# Fitting a minibinder to a Herpetosiphon DUF559 protein

The site on this DUF559 domain-containing protein from Herpetosiphon posed a mixed chemical problem. Aliphatic and aromatic side chains, which tend to shelter from water, lay alongside lysines and arginines, which need water or polar partners. A 68-residue minibinder had to accommodate both. All structures and outcomes here were computed rather than measured, with each mutation's effect inferred from the predicted interface.

Target sequence: MDRLQIPYHLAQKIQAIAQTFRKVATPSEALLWEAIRGRKLDGRKFRRQHPIGSFIVDFICIEEMLIVEVDGAIHSDQYEADAERQALLECLGYRVLRLTADSVEHDLPNALAAIQGMWCI

Starting binder: NEEEEEINEPNSPEGRAYMRAIQASFLSSLFGDLRKYHSKAEVREILMYAAEGNEMAKEVAEEVVAAN

Predicted starting complex, target first:
């Protein structure tokens, strides 16, 4: 694999796709899921690892049109790709809340409060 | 009693079929892009590398290569 000449933009795409295929519930995602599954957070139904459009999102509450992503912080060097994904999700009518893994693991009540602050219904 | 939405989790038959379709879409797009620069055999090597660690994705990668 390393011997092949791959244009940089394709190497980035390969890595992004590989990360999608290797995605396993992180400790932070597992903690959050246990807190929200079974309608435990204000009676809202969440689904995890939910396919929507051409993307797979960490958590989604369809009735609130809310997507919650863990560890989805935007950096300046990743801004364009993250912005395109978020714009597409927002075009579909979803609001996206991004939480850090650290906040979920070390301050779960505050992470849950942030989610609750997104209720429209 | 579990909700119907939990039956539709990624491990349900419906959820697995959708995941396969998504993986096929990603890998077919990547196949086409890479074929501009590499032989079919080289592209297969790259797709199998990308799919490493996911048995469903490895199956889909082989299917994509065989179909093209």
């Amino acid at each position: 694999m390393d011997r092949l000449q791959i244009p940089y933009h394709l190497a980035q795409k390969i890595q992004a796709i590989a990360q999608t295929f290797r995605k396993v519930a992180t400790p932070s995602e597992a903690l959050l899921w246990e807190a929200i599954r079974g309608r435990k957070l204000d009676g809202r139904k969440f689904r995890r690892q939910h396919p929507i459009g051409s993307f797979i999102v960490d958590f989604i509450c369809i009735e609130e049109m809310l997507i919650v992503e863990v560890d989805g912080a935007i950096h300046s060097d990743q801004y364009e790709a993250d912005a395109e994904r978020q714009a597409l999700l927002e075009c579909l009518g979803y609001r996206v809340l991004r939480l850090t893994a650290d906040s979920v693991e070390h301050d779960l009540p505050n992470a849950l409060a942030a989610i609750q602050g997104m209720w429209c219904i | 009693n579990e909700e119907e939405e939990e039956i539709n989790e990624p491990n349900s038959p419906e959820g697995r079929a959708y995941m396969r379709a998504i993986q096929a879409s990603f890998l077919s797009s990547l196949f086409g892009d890479l074929r501009k620069y590499h032989s079919k055999a080289e592209v297969r090597e790259i797709l199998m590398y990308a799919a490493e660690g996911n048995e469903m994705a490895k199956e889909v990668a082989e299917e994509v290569v065989a179909a093209n």

Each candidate was made from the best design so far, called the parent sequence, and compared with it. Residues belong to the binder unless marked as the target's.

## The helical face, from target L4 to F21

The first candidate carried L34F, and its engagement with the target likely faded. In helix 1, L34 had rested against target L10 and I14. The variant could not be placed reliably, so its contacts were unknown, but a rigid aromatic ring may have fitted this aliphatic patch poorly.

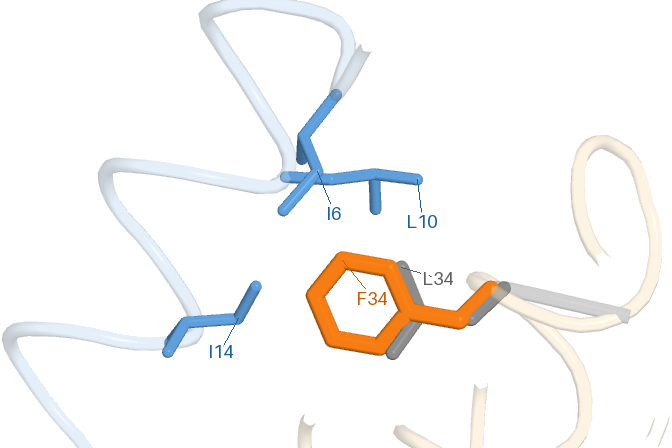
L34F laid onto the parent's pose near target I6, L10 and I14, with the old side chain gray, the new one orange and target residues blue. The close-ups each come from a single predicted structure, whose polar contacts are dashed; a bond that most other predictions lack is treated as absent in the text.

With E42L, the binder was predicted to hold the target more loosely. E42, in helix 2, had lain against target L4. Leucine might seem a natural partner there, yet no dependable complex emerged. The old contact did not explain the result, and glutamate stayed.

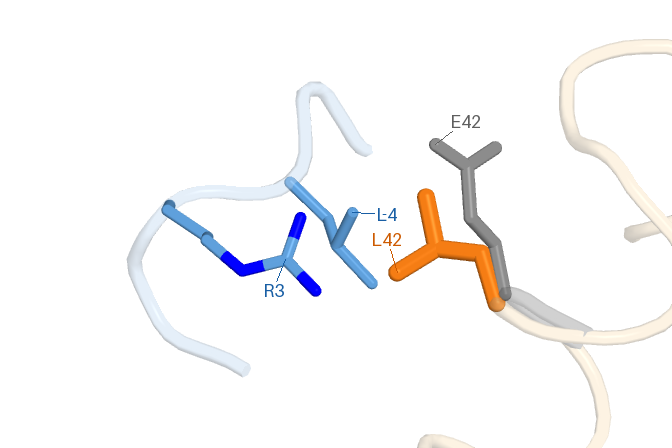
E42L superimposed on the parent's pose beside target R3 and L4.

A57R presumably made the binder inferior to the parent sequence. The methyl group of A57, in helix 3, had met the ring of target F21. The variant's position was uncertain, but a long, charged arginine was plausibly hard to fit where alanine had sat.

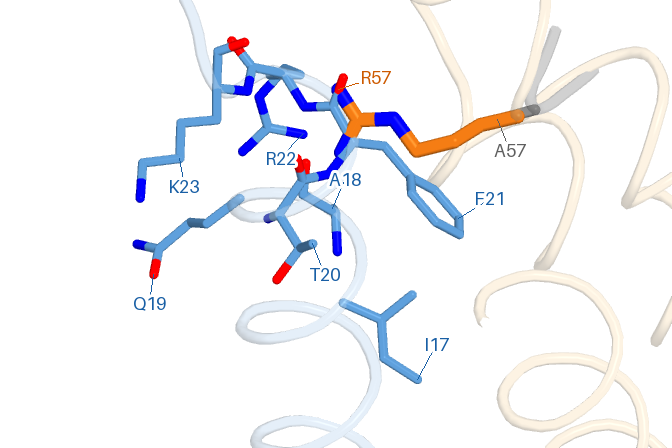
A57R overlaid on the parent's pose, with target residues I17 through K23.

Combining L27W and N54F likely weakened engagement. Both original residues had touched target F21, and N54, in a loop, had also hydrogen-bonded to its backbone. Phenylalanine's side chain cannot make such a bond, and tryptophan adds considerable bulk. With no trustworthy placement and both mutations made together, neither could be singled out.

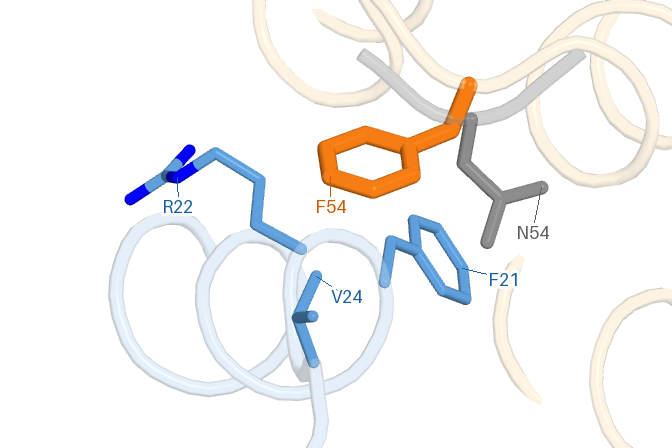
N54F laid onto the parent's pose near target F21, R22 and V24.

Once L30V and Y37Q were introduced, predicted binding loosened. In helix 1, L30 had contacted target K13, I14 and I17, while Y37 had covered target P7 and L10. The new arrangement was unresolved. Both mutations reduced nonpolar surface, so either might have left this face less well covered.

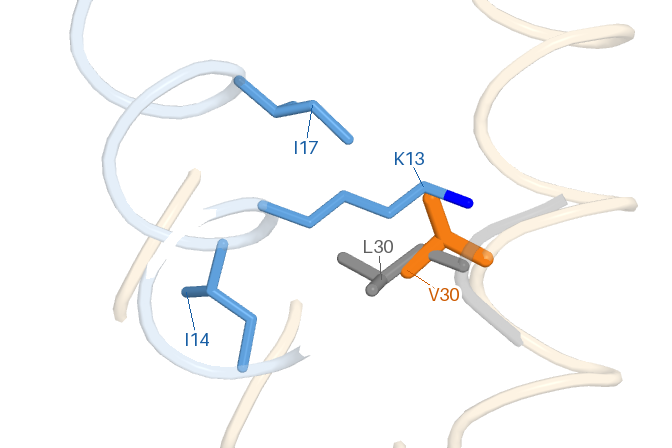
L30V superimposed on the parent's pose beside target K13, I14 and I17.

L30W alone presumably also gave a poorer binder than the parent sequence. It offered more nonpolar surface to target K13, I14 and I17, but yielded no convincing complex. This suggested that shape mattered at position 30 as well as hydrophobicity, and leucine was retained.

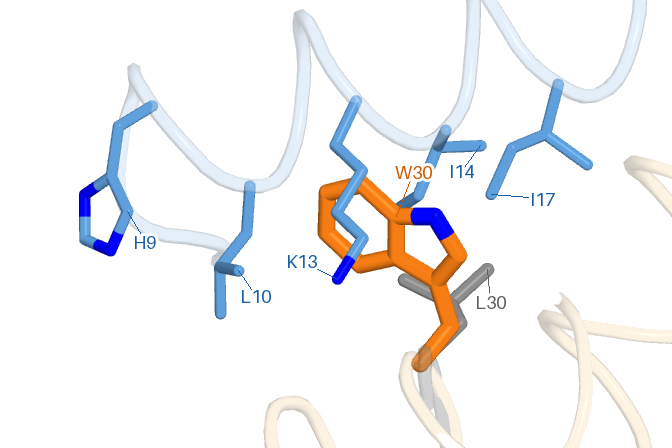
L30W overlaid on the parent's pose among target H9, L10, K13, I14 and I17.

The Q23M candidate's engagement likely remained steady. Methionine leaned on target F21 from helix 1 as glutamine had, while L30 lost its contact with target I17. The ring apparently accepted either a polar or a nonpolar flexible neighbor here. The mutation was not carried forward.

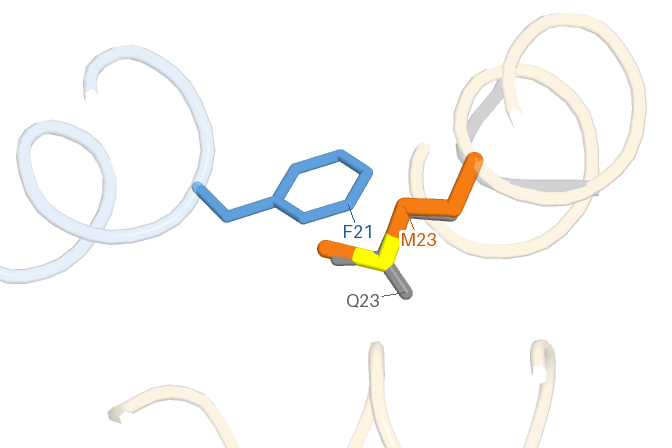
Q23M beside target F21, with the old binder laid onto the new pose.

With M19W and L30D, the binder was expected to bind more loosely. M19, in helix 1, had lacked a steady partner, whereas L30 had lain against target K13, I14 and I17. The variant had no reliable placement. Aspartate could in principle pair with the lysine, but burying its charge beside the isoleucines would be costly. A penalty from the tryptophan could not be excluded.

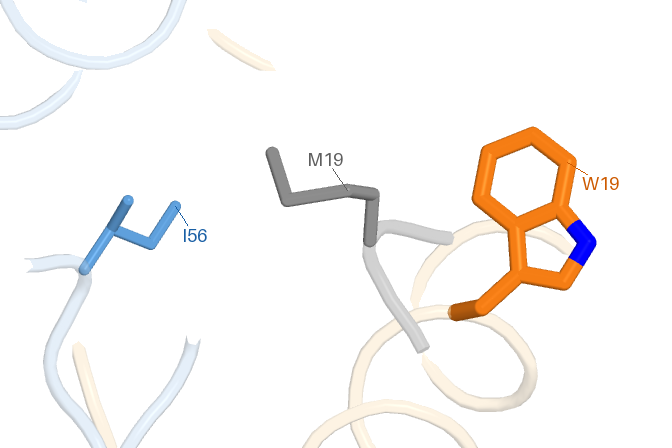
M19W superimposed on the parent's pose near target I56.

## The interface center and the N-terminal loop

E5D and F26M together presumably made the binder superior to the parent sequence. F26, in helix 1, had contacted target I17 and F21. M26 kept target I17, gave up F21 and reached target T20, S54, F55 and I56, while M19 gained a contact with target Q49. In the N-terminal loop, position 5 merely went from grazing target K45 to grazing target G38. Flexible methionine may have followed the surface better than a ring, although its effect was not isolated. Both mutations entered the parent sequence.

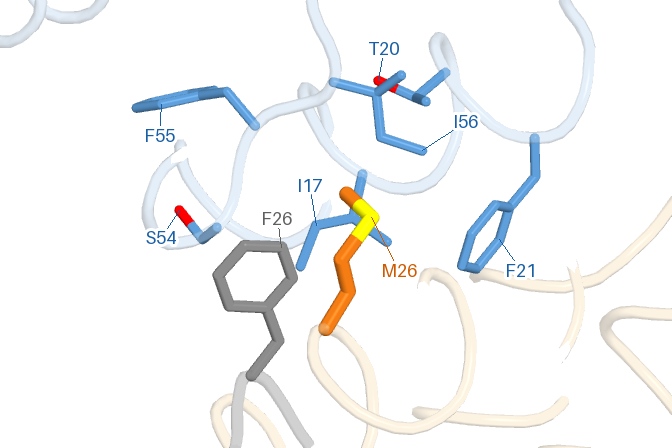
F26M with target I17, T20, F21, S54, F55 and I56.

Engagement likely faded with P10E and M26L. P10 had rested on target R48, and M26 had spanned the surface between target I17 and I56. No clear binding arrangement was found for the variant. Losing proline could have slackened the loop, or the shorter, branched leucine could have lacked methionine's reach.

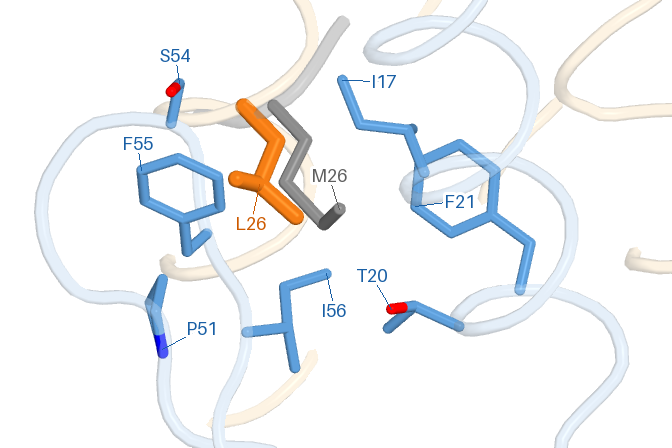
M26L among target I17, T20, F21, P51, S54, F55 and I56.

After N8G and M19G, the modelled binder held the target less tightly. N8 had contacted target W33 and R48, with backbone-mediated hydrogen bonding to the latter, and M19 had met target Q49. The variant's contacts could not be assigned. Glycine increases backbone freedom and tends to destabilize helices, so a floppier loop or a less stable helix 1 was a possible cause.

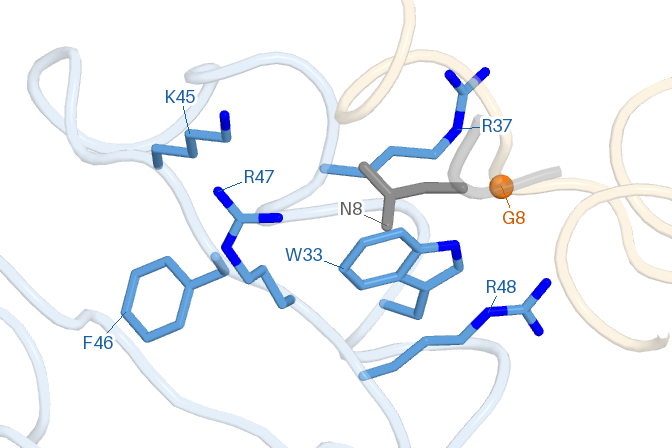
N8G with target W33, R37, K45, F46, R47 and R48.

A50E presumably left the binder far inferior to the parent sequence. A50, in helix 2, had only brushed target I14, A18 and F21, and the glutamate variant could not be positioned with confidence. Those light contacts may have marked a tight, nonpolar space with room for a methyl group but little room or water for a carboxylate.

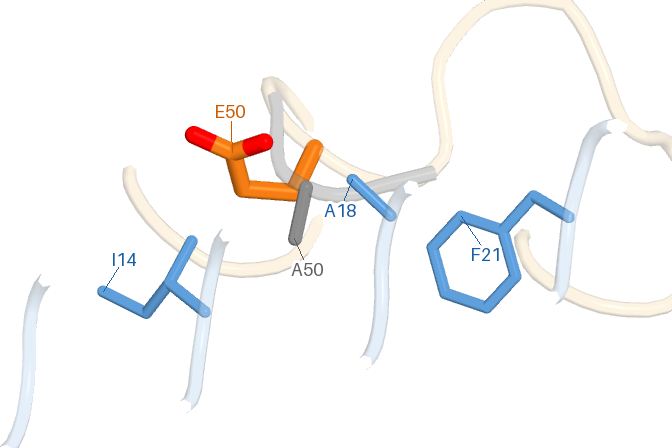
A50E beside target I14, A18 and F21.

The candidate with M26W and I46W likely suffered a large loss of engagement. M26 had reached target I17, T20 and S54 through I56, while I46, in helix 2, had nestled among target M1, L4, I6 and I14. No credible complex was obtained. Crowding by tryptophan was plausible at either site, and the two effects could not be separated.

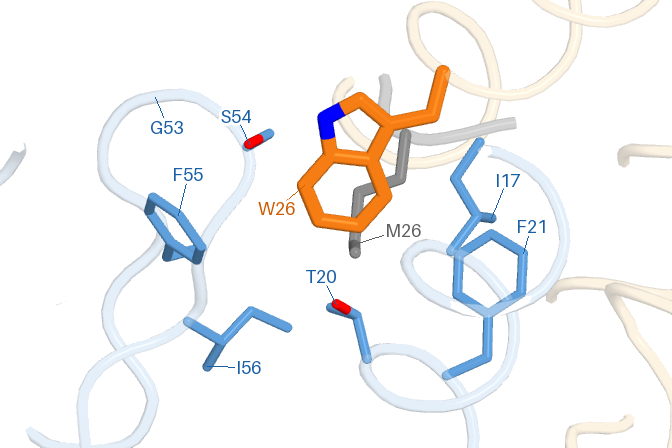
M26W among target I17, T20, F21 and G53 through I56.

Once N8Q was introduced, the binder was predicted to bind far more tightly. Q8 had no persistent target contact, giving up asparagine's interactions with target W33 and R48. Instead, I7 settled against target R48, and Y18 contacted target Q49 and hydrogen-bonded to its backbone. M26 lost target T20. The extra methylene may have favored a different loop arrangement, though the contacts did not readily explain so large a gain. N8Q was carried forward.

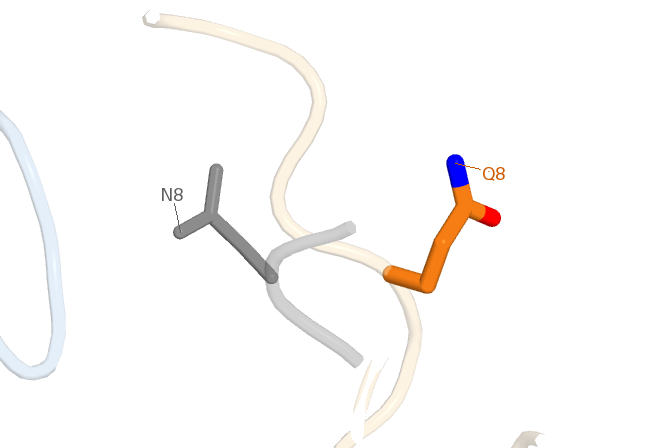
N8Q with the old binder laid onto the new pose and no target residue close enough to draw.

D5E with I7E presumably produced a much poorer binder than the new parent sequence. In that parent, D5 had formed a salt bridge with target R47. E5 instead touched target G38 and hydrogen-bonded to its backbone, while E7 found no replacement for isoleucine's contact with target R48. Y18 also stopped packing against target Q49. A new salt bridge from E4 to target K45 and the return of M26 to target T20 apparently did not compensate. Where the acidic groups sat may have mattered more than total charge.

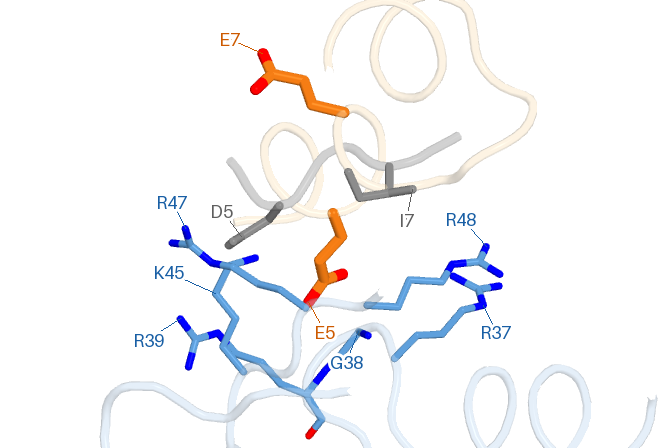
D5E and I7E with target R37, G38, R39, K45, R47 and R48.

With I7D and Y18R, engagement likely intensified. Position 7 moved from target R48 to W33. In helix 1, R18 preserved the hydrogen bond to the backbone of target Q49 without tyrosine's packing. Elsewhere, E6 lay against target R47 and formed a salt bridge with it, and M19 reached target I56. The benefit may have come through these neighbors, which added charge pairing and nonpolar contact. Neither mutation could be credited alone, and both were kept.

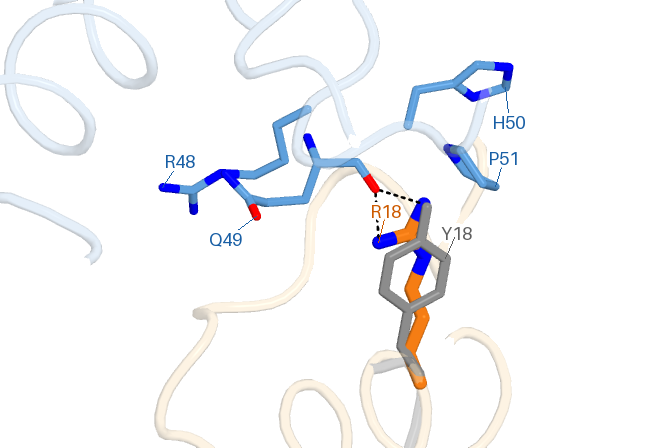
Y18R beside target R48, Q49, H50 and P51.

## Positions outside the contact surface

G32R loosened the binder's predicted hold on the target. Neither glycine nor arginine at this helix 1 position made a lasting target contact. However, E6 lost its packing and salt bridge with target R47, and D7 left target W33. The effect appeared indirect, and the contacts did not show how it reached the loop.

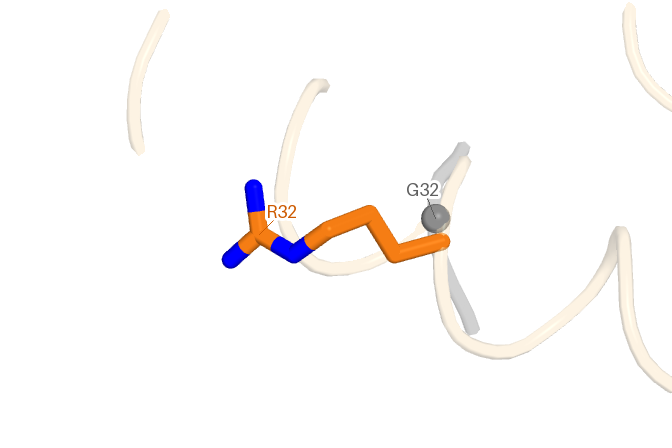
G32R, with no target residue near enough to draw.

E52S presumably left the binder on par with the parent sequence. This loop position had no regular target partner as either glutamate or serine, consistent with a polar side chain facing water. M26 gained a contact with target F21 without evident benefit, and the mutation was not retained.

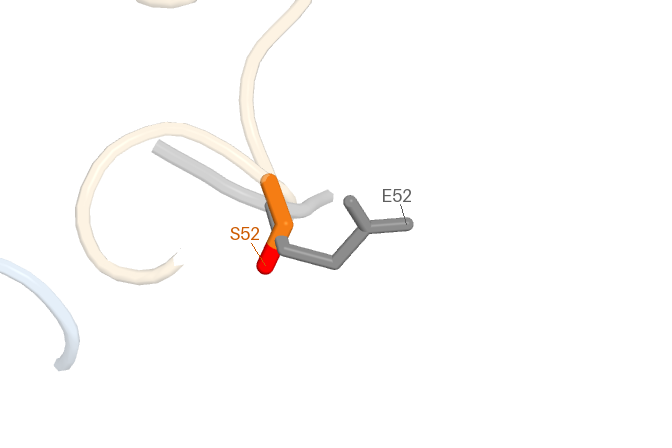
E52S, with no target residue within drawing range.

## The whole interface

The best design carried E5D, I7D, N8Q, Y18R and F26M. It had a confidently modelled interface and was predicted to bind far better than the starting sequence.

Final binder: NEEEDEDQEPNSPEGRARMRAIQASMLSSLFGDLRKYHSKAEVREILMYAAEGNEMAKEVAEEVVAAN

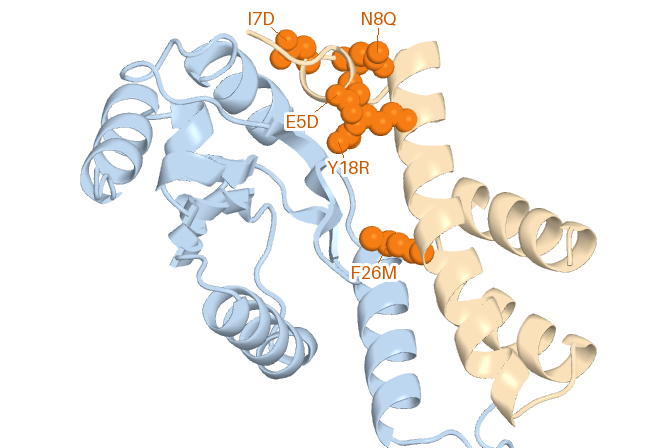
The final complex, with the target pale blue, the binder pale orange and side chains that differ from the start as orange spheres.

The predictions favored a closely fitted nonpolar face, with L30, L34, Y37 and I46 covering the target's N-terminal segment and adjoining helix. Larger aromatics at 30 or 34 were disfavored even as single mutations. Near target F21, small side chains were preferred at 50 and 57, where long, charged replacements fared worse, especially A50E. L27 and the hydrogen-bonding N54 remained beside that residue, and position 23 accepted glutamine or methionine. Flexible M26 suited target S54 through I56, although position 26 was only ever changed alongside another.

Among the polar positions, glutamate was preferred to leucine at 42. Salt bridges from D33 to target K13 and from E45 to target R3 persisted but were never tested by mutation. Toward the target's strands, the predictions favored glutamine at 8 and the D7 and R18 pair, in an arrangement where E6 met target R47, P10 lay against target R48 and R18 bonded to the backbone of target Q49. They disfavored paired glycines at 8 and 19, paired glutamates at 5 and 7, and arginine at 32. Because even residues without a steady target contact shifted predicted binding, each mutation was best judged by its effect on the whole interface.